User: Which surface of the bacterial DUF6883 domain-containing protein does this nanobody cover?

Target, possibly a single domain: MKLPAAERAVIESAKIRDYLLSTSHPVGRFKAPFFASLGYTSANWHRLEADLRDLAISGDTEPGHDSPYGQKYEIRGTLKSPSGKLAEVVTIWIILFGGDVPQFVTAFPGETT

Starting nanobody: EVQLVESGGGLVRAGGSLRLSCAASLRTLSSGNFAVGWFRQDPGKEREFVAAILWSGGVTSYPDSVKGRFTISKDNARNAVYLQMNNLKPEDTAVYYCAVLKYLSFDKYLYDYWGQGTQVTVSS

Computed backbone of the complex, before any changes:
Amino acid sequence: MKLPAAERAVIESAKIRDYLLSTSHPVGRFKAPFFASLGYTSANWHRLEADLRDLAISGDTEPGHDSPYGQKYEIRGTLKSPSGKLAEVVTIWIILFGGDVPQFVTAFPGETT
Amino acid sequence: EVQLVESGGGLVRAGGSLRLSCAASLRTLSSGNFAVGWFRQDPGKEREFVAAILWSGGVTSYPDSVKGRFTISKDNARNAVYLQMNNLKPEDTAVYYCAVLKYLSFDKYLYDYWGQGTQVTVSS
């Protein structure tokens, strides 16, 4: 199935610039080297945002575990990164109770075979 | 199922030390990277990050407010995480929570696994 209303998904720029790509974020720093190895930088952060939106639109998902805040969705997909590398990622989205638009929560490396 | 139980809180005078323990059932976690961390919360405020340790490699992370005074460590054999708190100050008074950061995220919408909390009170 597809993420409901994926074309209207919200991605806060701070989650890209100040978390996923930040080497100073308390836990984002554990992920930033992964994205940097793919060619994502603070200078081209829009590319990561666009690639995550493309995964949200094209990817298959299942409803995740319940949350007191809304319905979570997990999307696993392949990034065609700026470096030309292909990488598996998992993205987490939420549609808040009372809302109808997915919000980006986080992304992390997917498992390799 | 991840289960977390904190212990080791209490009342201590400024300059003193406490060691918090977190017993965790981690065997049901997926094979992804995760961290175990400590957070604290004053009444009426949001939870504050205190320390984290990456489970697979043992890399640690601390905010400047506790760096040099607090040390996070783990014991793989006991599935336990510890927070050694030295040179305690009255502003360290809070409820301390152990948490599993399954997605390496602080996002409130993830509802990461949390313990019940243990009170630490530092008197002047």

Advisor: The modelled site spans the target's helical K15, Y19 and R29 to K31, loops at H25 to V27 and D66 to Y69, and strands bearing K72, I92, I94, L96, F104 to T106 and F108. Structures and outcomes alike are computed, and none has been checked by experiment. Numbering is sequential along each chain. Substituted residues are the nanobody's, and those they contact are the target's.

User: What do Y103W, L104A, F106I and Y109F do together in CDR3?

Advisor: The starting design has no reliable pose, so the original contacts are unknown. The mutant scores below it and also lacks one, leaving the loss unexplained.

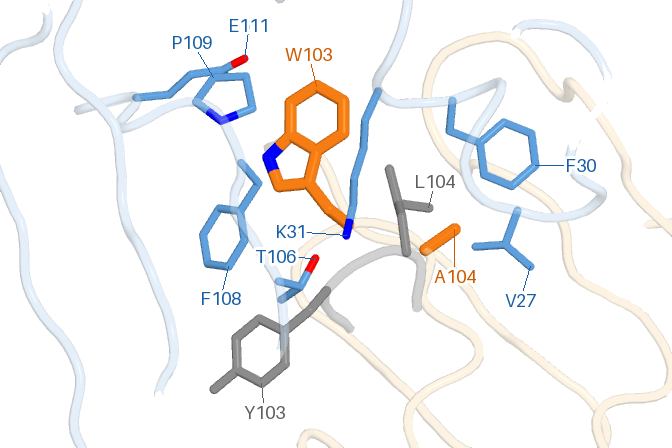
Y103W and L104A near target V27, F30, K31 and F108, with old side chains gray, new ones orange and target residues blue. Only one of the repeated predictions is pictured each time, with dashes for its possible hydrogen bonds; the description keeps to bonds found in a majority of the models.

User: And D112N in CDR3?

Advisor: D112 likewise has no known contacts. The predicted effect is positive, making this mutant the incumbent, the best design so far. A pose emerges, yet N112 makes no lasting target contact, so removing the charge may help indirectly.

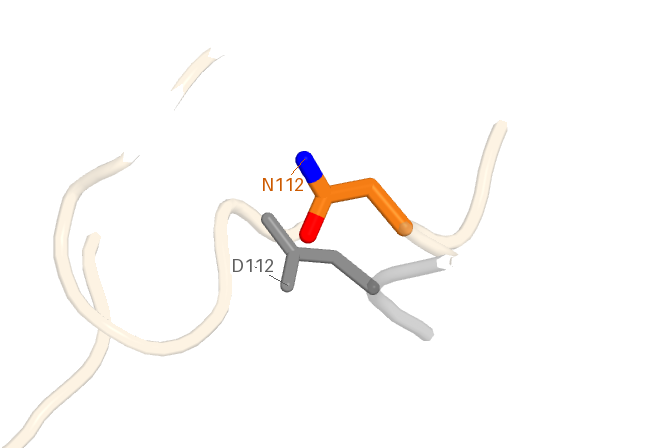
D112N, with no target residue close enough to draw.

User: What about L54F, T60S, L101I and Y111F?

Advisor: In CDR2, L54 rests on F30 and T60 grazes it. In CDR3, L101 brushes V27 and Y111 lies against P68. The set is predicted to be neutral and is not kept. The F30 contacts persist, I101 presses on V27, and F111 only skims Y69, so gains and losses may cancel.

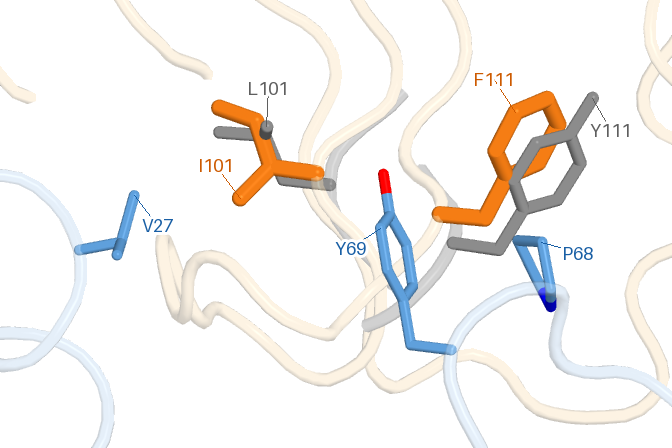
Y111F and L101I with target V27, P68 and Y69.

User: A52K, in CDR2?

Advisor: A52 lightly touches V27 and F30. Lysine is predicted to diminish binding sharply. No dependable pose remains, probably because a long, charged side chain fits poorly against these hydrophobic residues.

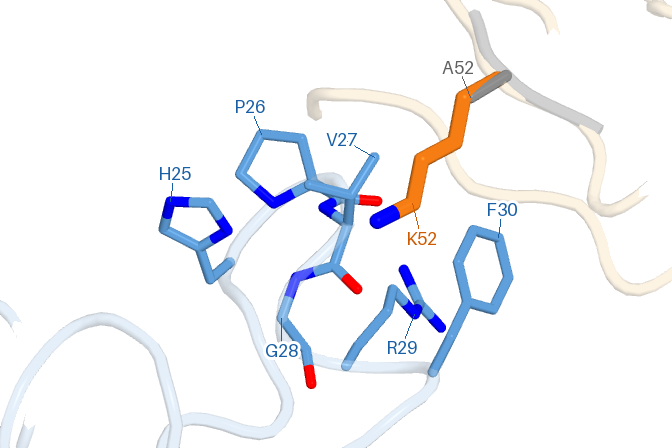
A52K laid onto the earlier pose, near target H25 through F30.

User: How about G32S, V59T, K102R and N112D?

Advisor: G32 in CDR1 and N112 have no stable contacts, V59 in CDR2 leans on F30, and K102 in CDR3 sits near the like-charged K72. This mutant scores below the incumbent, and its pose is uncertain. Undoing D112N may contribute, but no substitution is isolated.

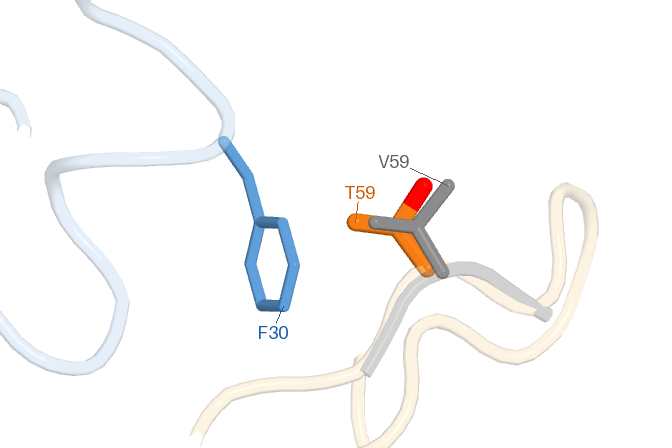
V59T laid onto the earlier pose, beside target F30.

User: What does L104I do?

Advisor: L104 packs against F30 and K31, with a backbone hydrogen bond to Y19. The substitution is predicted to boost binding and is carried forward. I104 keeps those contacts and adds V27, suggesting that branching nearer the backbone suits this patch.

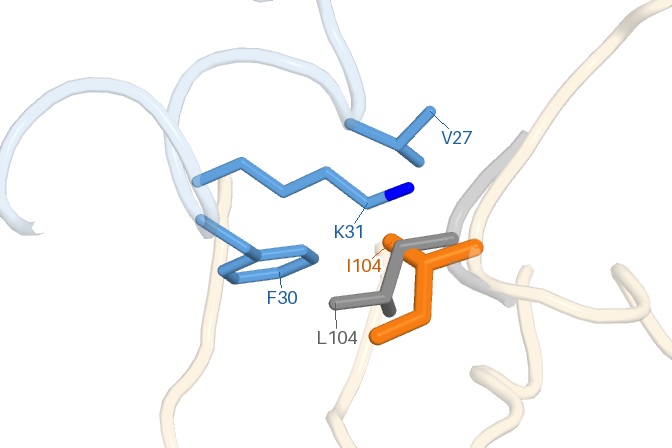
L104I with target V27, F30 and K31.

User: And F106M?

Advisor: The nanobody's F106 covers H25, P26 and V27. Methionine is predicted to be beneficial and joins the incumbent. It retains P26 and V27 but not H25, and the nanobody's N33 loses contact with F108. Flexibility may ease the fit, though the contacts do not explain the gain.

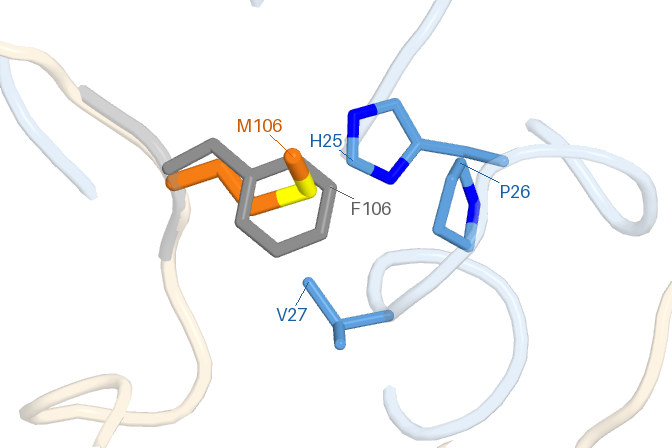
F106M with target H25, P26 and V27.

User: What happens with Y111Q?

Advisor: Y111 lies against P68. The predicted effect is strongly negative, and the mutant has no trustworthy pose. In this design, the ring may help steady CDR3 on the proline.

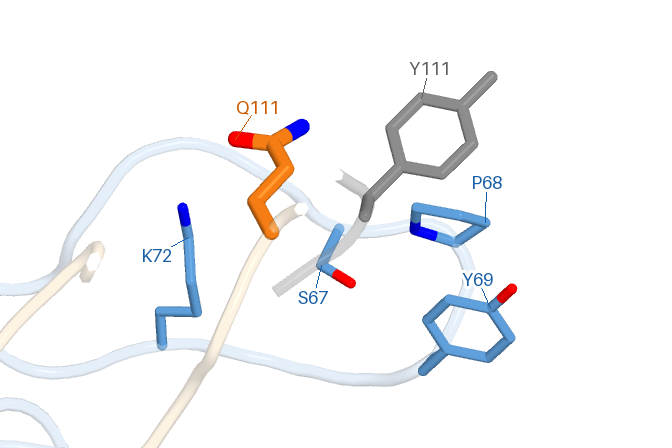
Y111Q laid onto the earlier pose, near target S67, P68, Y69 and K72.

User: And Y111E?

Advisor: This replaces the same ring on P68, and it scores far below the incumbent. The nanobody takes a different pose, with E111 making no consistent contact. A charged group is probably a poor partner for proline.

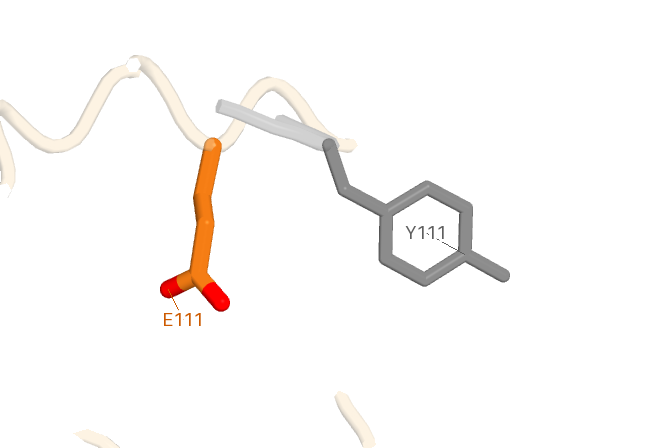
Y111E with the old binder laid onto the new pose and no target residue close enough to draw.

User: What about K102Y?

Advisor: K102 is close to the target's K72, and both are positively charged. Tyrosine is predicted to be deleterious. It finds no stable contact, and the contacts do not show why removing an apparent repulsion should hurt.

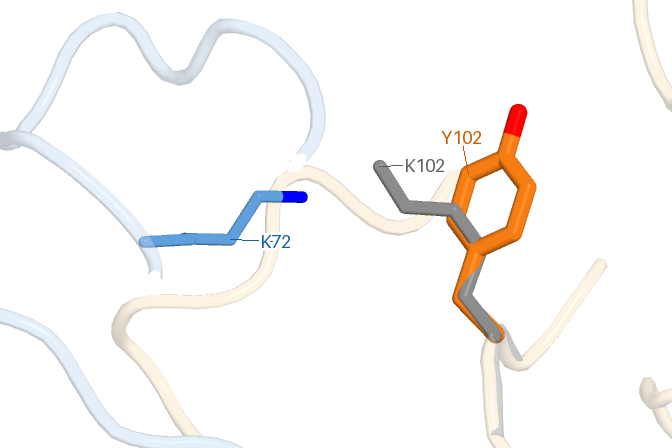
K102Y with target K72.

User: And V59L?

Advisor: V59 rests on F30. The mutant scores above the incumbent and replaces it. L59 meets the same ring, and its longer hydrophobic side chain may cover it better.

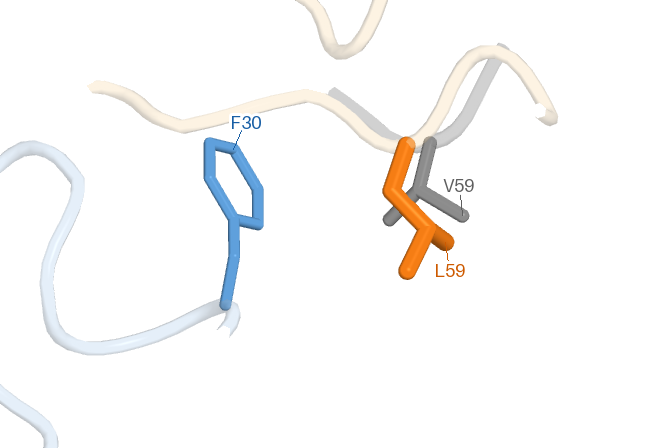
V59L with target F30.

User: How do A35I, L54I, T60N and L101N fare?

Advisor: A35, in CDR1, and L101 graze V27, while L54 lies on F30 and T60 brushes it. The set is predicted to diminish binding greatly, and no reliable pose survives. Crowding or added polarity beside these hydrophobic residues could be responsible.

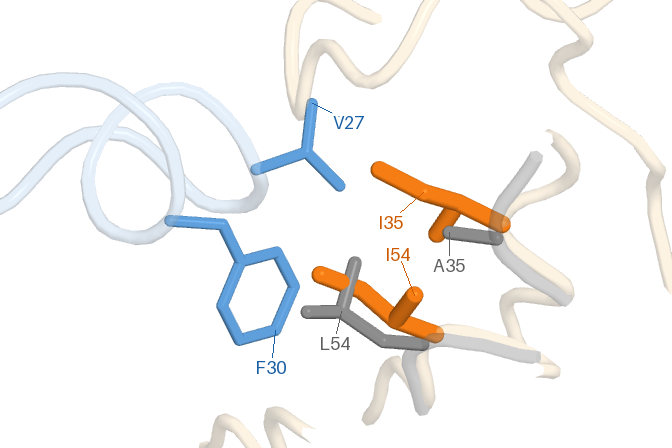
L54I and A35I laid onto the earlier pose, near target V27 and F30.

User: What about Y109S alone?

Advisor: Y109 sits on the strand residues I94 and L96. The predicted effect is neutral, so the incumbent stays. S109 keeps I94, loses L96 and gains a backbone hydrogen bond to S67, which may offset the missing ring.

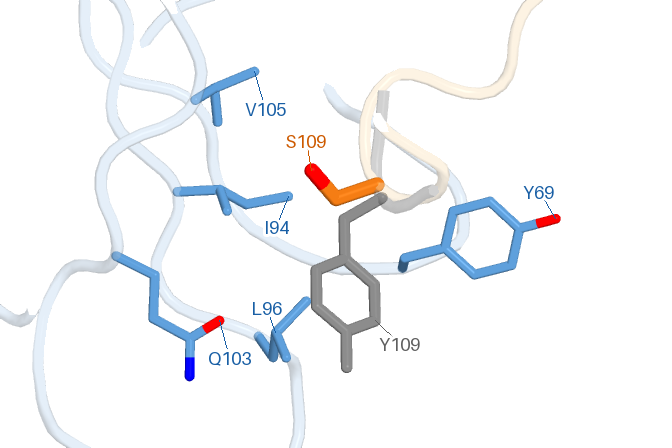
Y109S with target Y69, I94, L96, Q103 and V105.

User: And A35I, L101R, S105R and Y111L?

Advisor: A35 and L101 skim V27, S105 in CDR3 meets T106, and Y111 now lies against P68 and Y69. The combination is predicted to be highly deleterious, leaving no credible pose. Both mutants containing A35I fare badly, but the bulky, charged arginines or the lost ring could also be responsible.

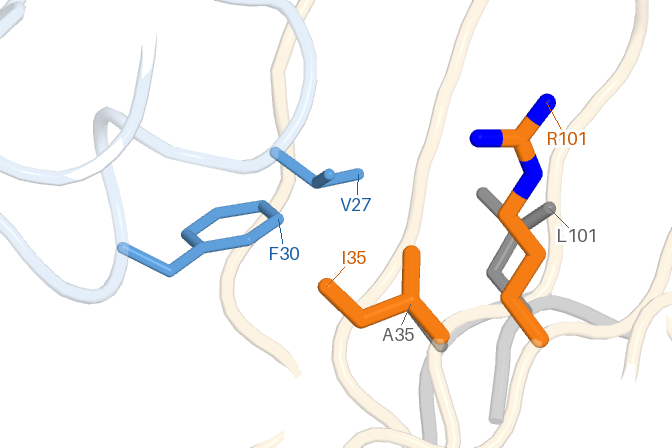
L101R and A35I laid onto the earlier pose, near target V27 and F30.

User: What do L54T, S61G, Y109S and Y111Q do together?

Advisor: L54 rests on F30, while S61 in CDR2 hydrogen-bonds to P26's backbone and packs against R29 and F30. Y109 covers I94 and L96, and Y111 covers P68 and Y69. The set is predicted to boost binding, and all its substitutions enter the incumbent.

T54 keeps F30, G61 only brushes R29 and F30, S109 touches I94 and forms the backbone bond to S67, and Q111 holds P68. The nanobody's Y62 gains a backbone hydrogen bond to R29, while its M106 loses V27. Smaller side chains may let the loops settle differently, but none earns individual credit. Y111Q scores far lower alone in an earlier design, so its effect evidently depends on context.

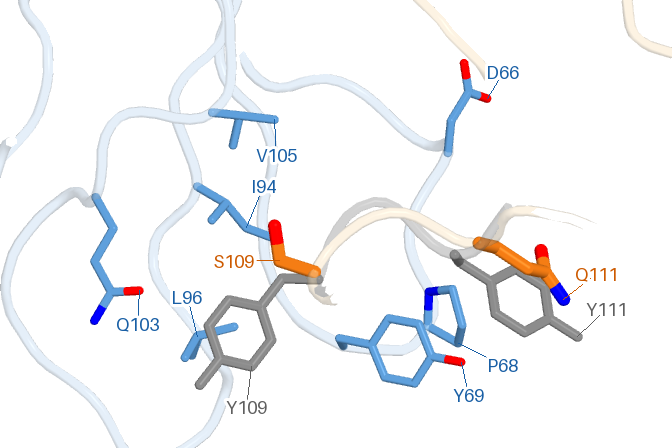
Y109S and Y111Q with target P68, Y69, I94, L96 and nearby residues.

User: What about A35G?

Advisor: A35 just reaches V27. Its predicted effect is strongly negative. G35 has no lasting contact, and the nanobody's I104 loses V27, although it gains a backbone hydrogen bond to K31 and M106 regains V27. Alanine's methyl group may support the local packing, or glycine may loosen the backbone.

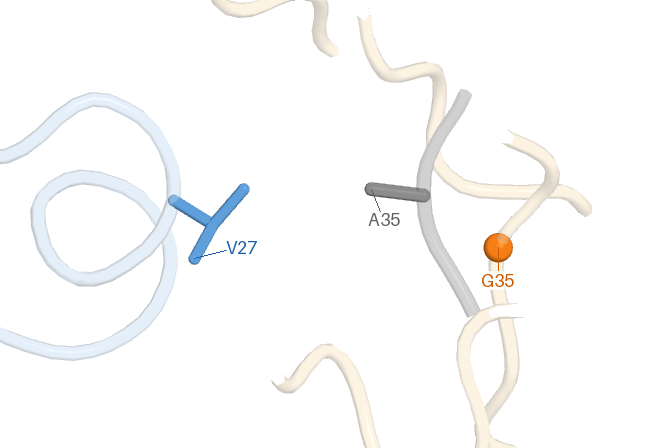
A35G with target V27.

User: And I104W?

Advisor: I104 nestles against V27, F30 and K31, with its backbone bond to Y19. Tryptophan scores below the incumbent. W104 keeps Y19 and K31, adds a backbone bond to K31 and reaches F108, but gives up V27 and F30. Compact packing on that pair seems to matter more.

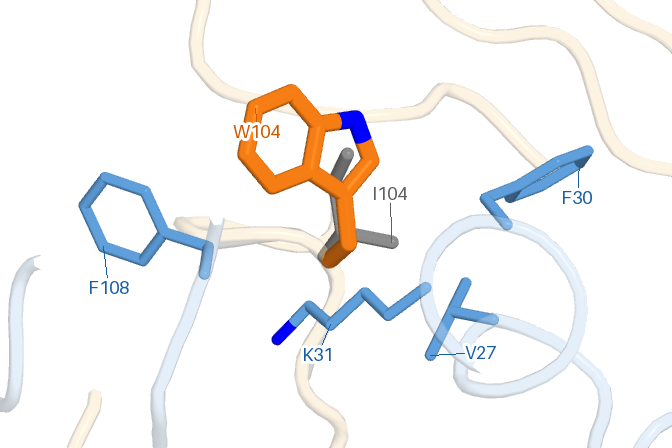
I104W with target V27, F30, K31 and F108.

User: Which design is best overall?

Advisor: It carries L54T, V59L, S61G, L104I, F106M, Y109S, Y111Q and D112N, scores far above the start, and has a confidently predicted interface.

Its sequence: EVQLVESGGGLVRAGGSLRLSCAASLRTLSSGNFAVGWFRQDPGKEREFVAAITWSGGLTGYPDSVKGRFTISKDNARNAVYLQMNNLKPEDTAVYYCAVLKYISMDKSLQNYWGQGTQVTVSS

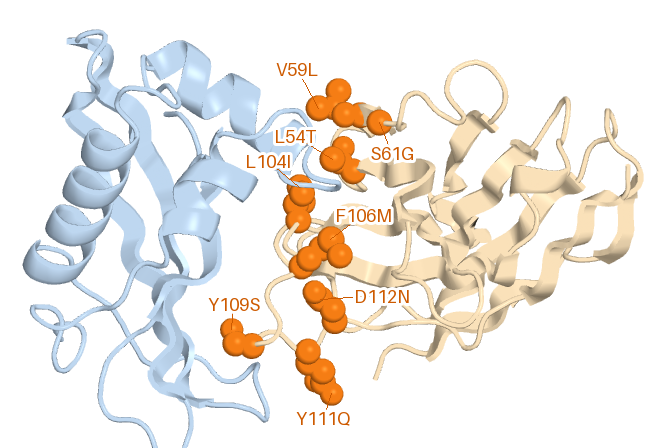
The final complex, with the target pale blue, the binder pale orange and side chains that differ from the start as orange spheres.

User: What does this target want from a binder?

Advisor: The predictions favor hydrophobic cover for the target's P26, V27 and F30. On the nanobody, that means leucine at 59, isoleucine at 104, methionine at 106 and small alanines at 35 and 52, with T54 also on F30 and the framework's F39 and F49 on P26.

The rest of CDR3 spreads across the site. Y103 packs on the target's I92, T106 and F108 and hydrogen-bonds to K72, D107 forms a salt bridge with K15, and S105 and L110 meet the target's T106 and V105. These positions are not varied alone. Backbone hydrogen bonds tie the nanobody's Y62, Y103, I104 and S109 to the target's R29, K31, Y19 and S67, respectively. Serine suffices at 109, and asparagine is favored over aspartate at 112.

The predictions disfavor lysine at 52, glycine at 35, tyrosine at 102, tryptophan at 104 and glutamate at 111. Glutamine at 111 is favored only alongside its accompanying substitutions.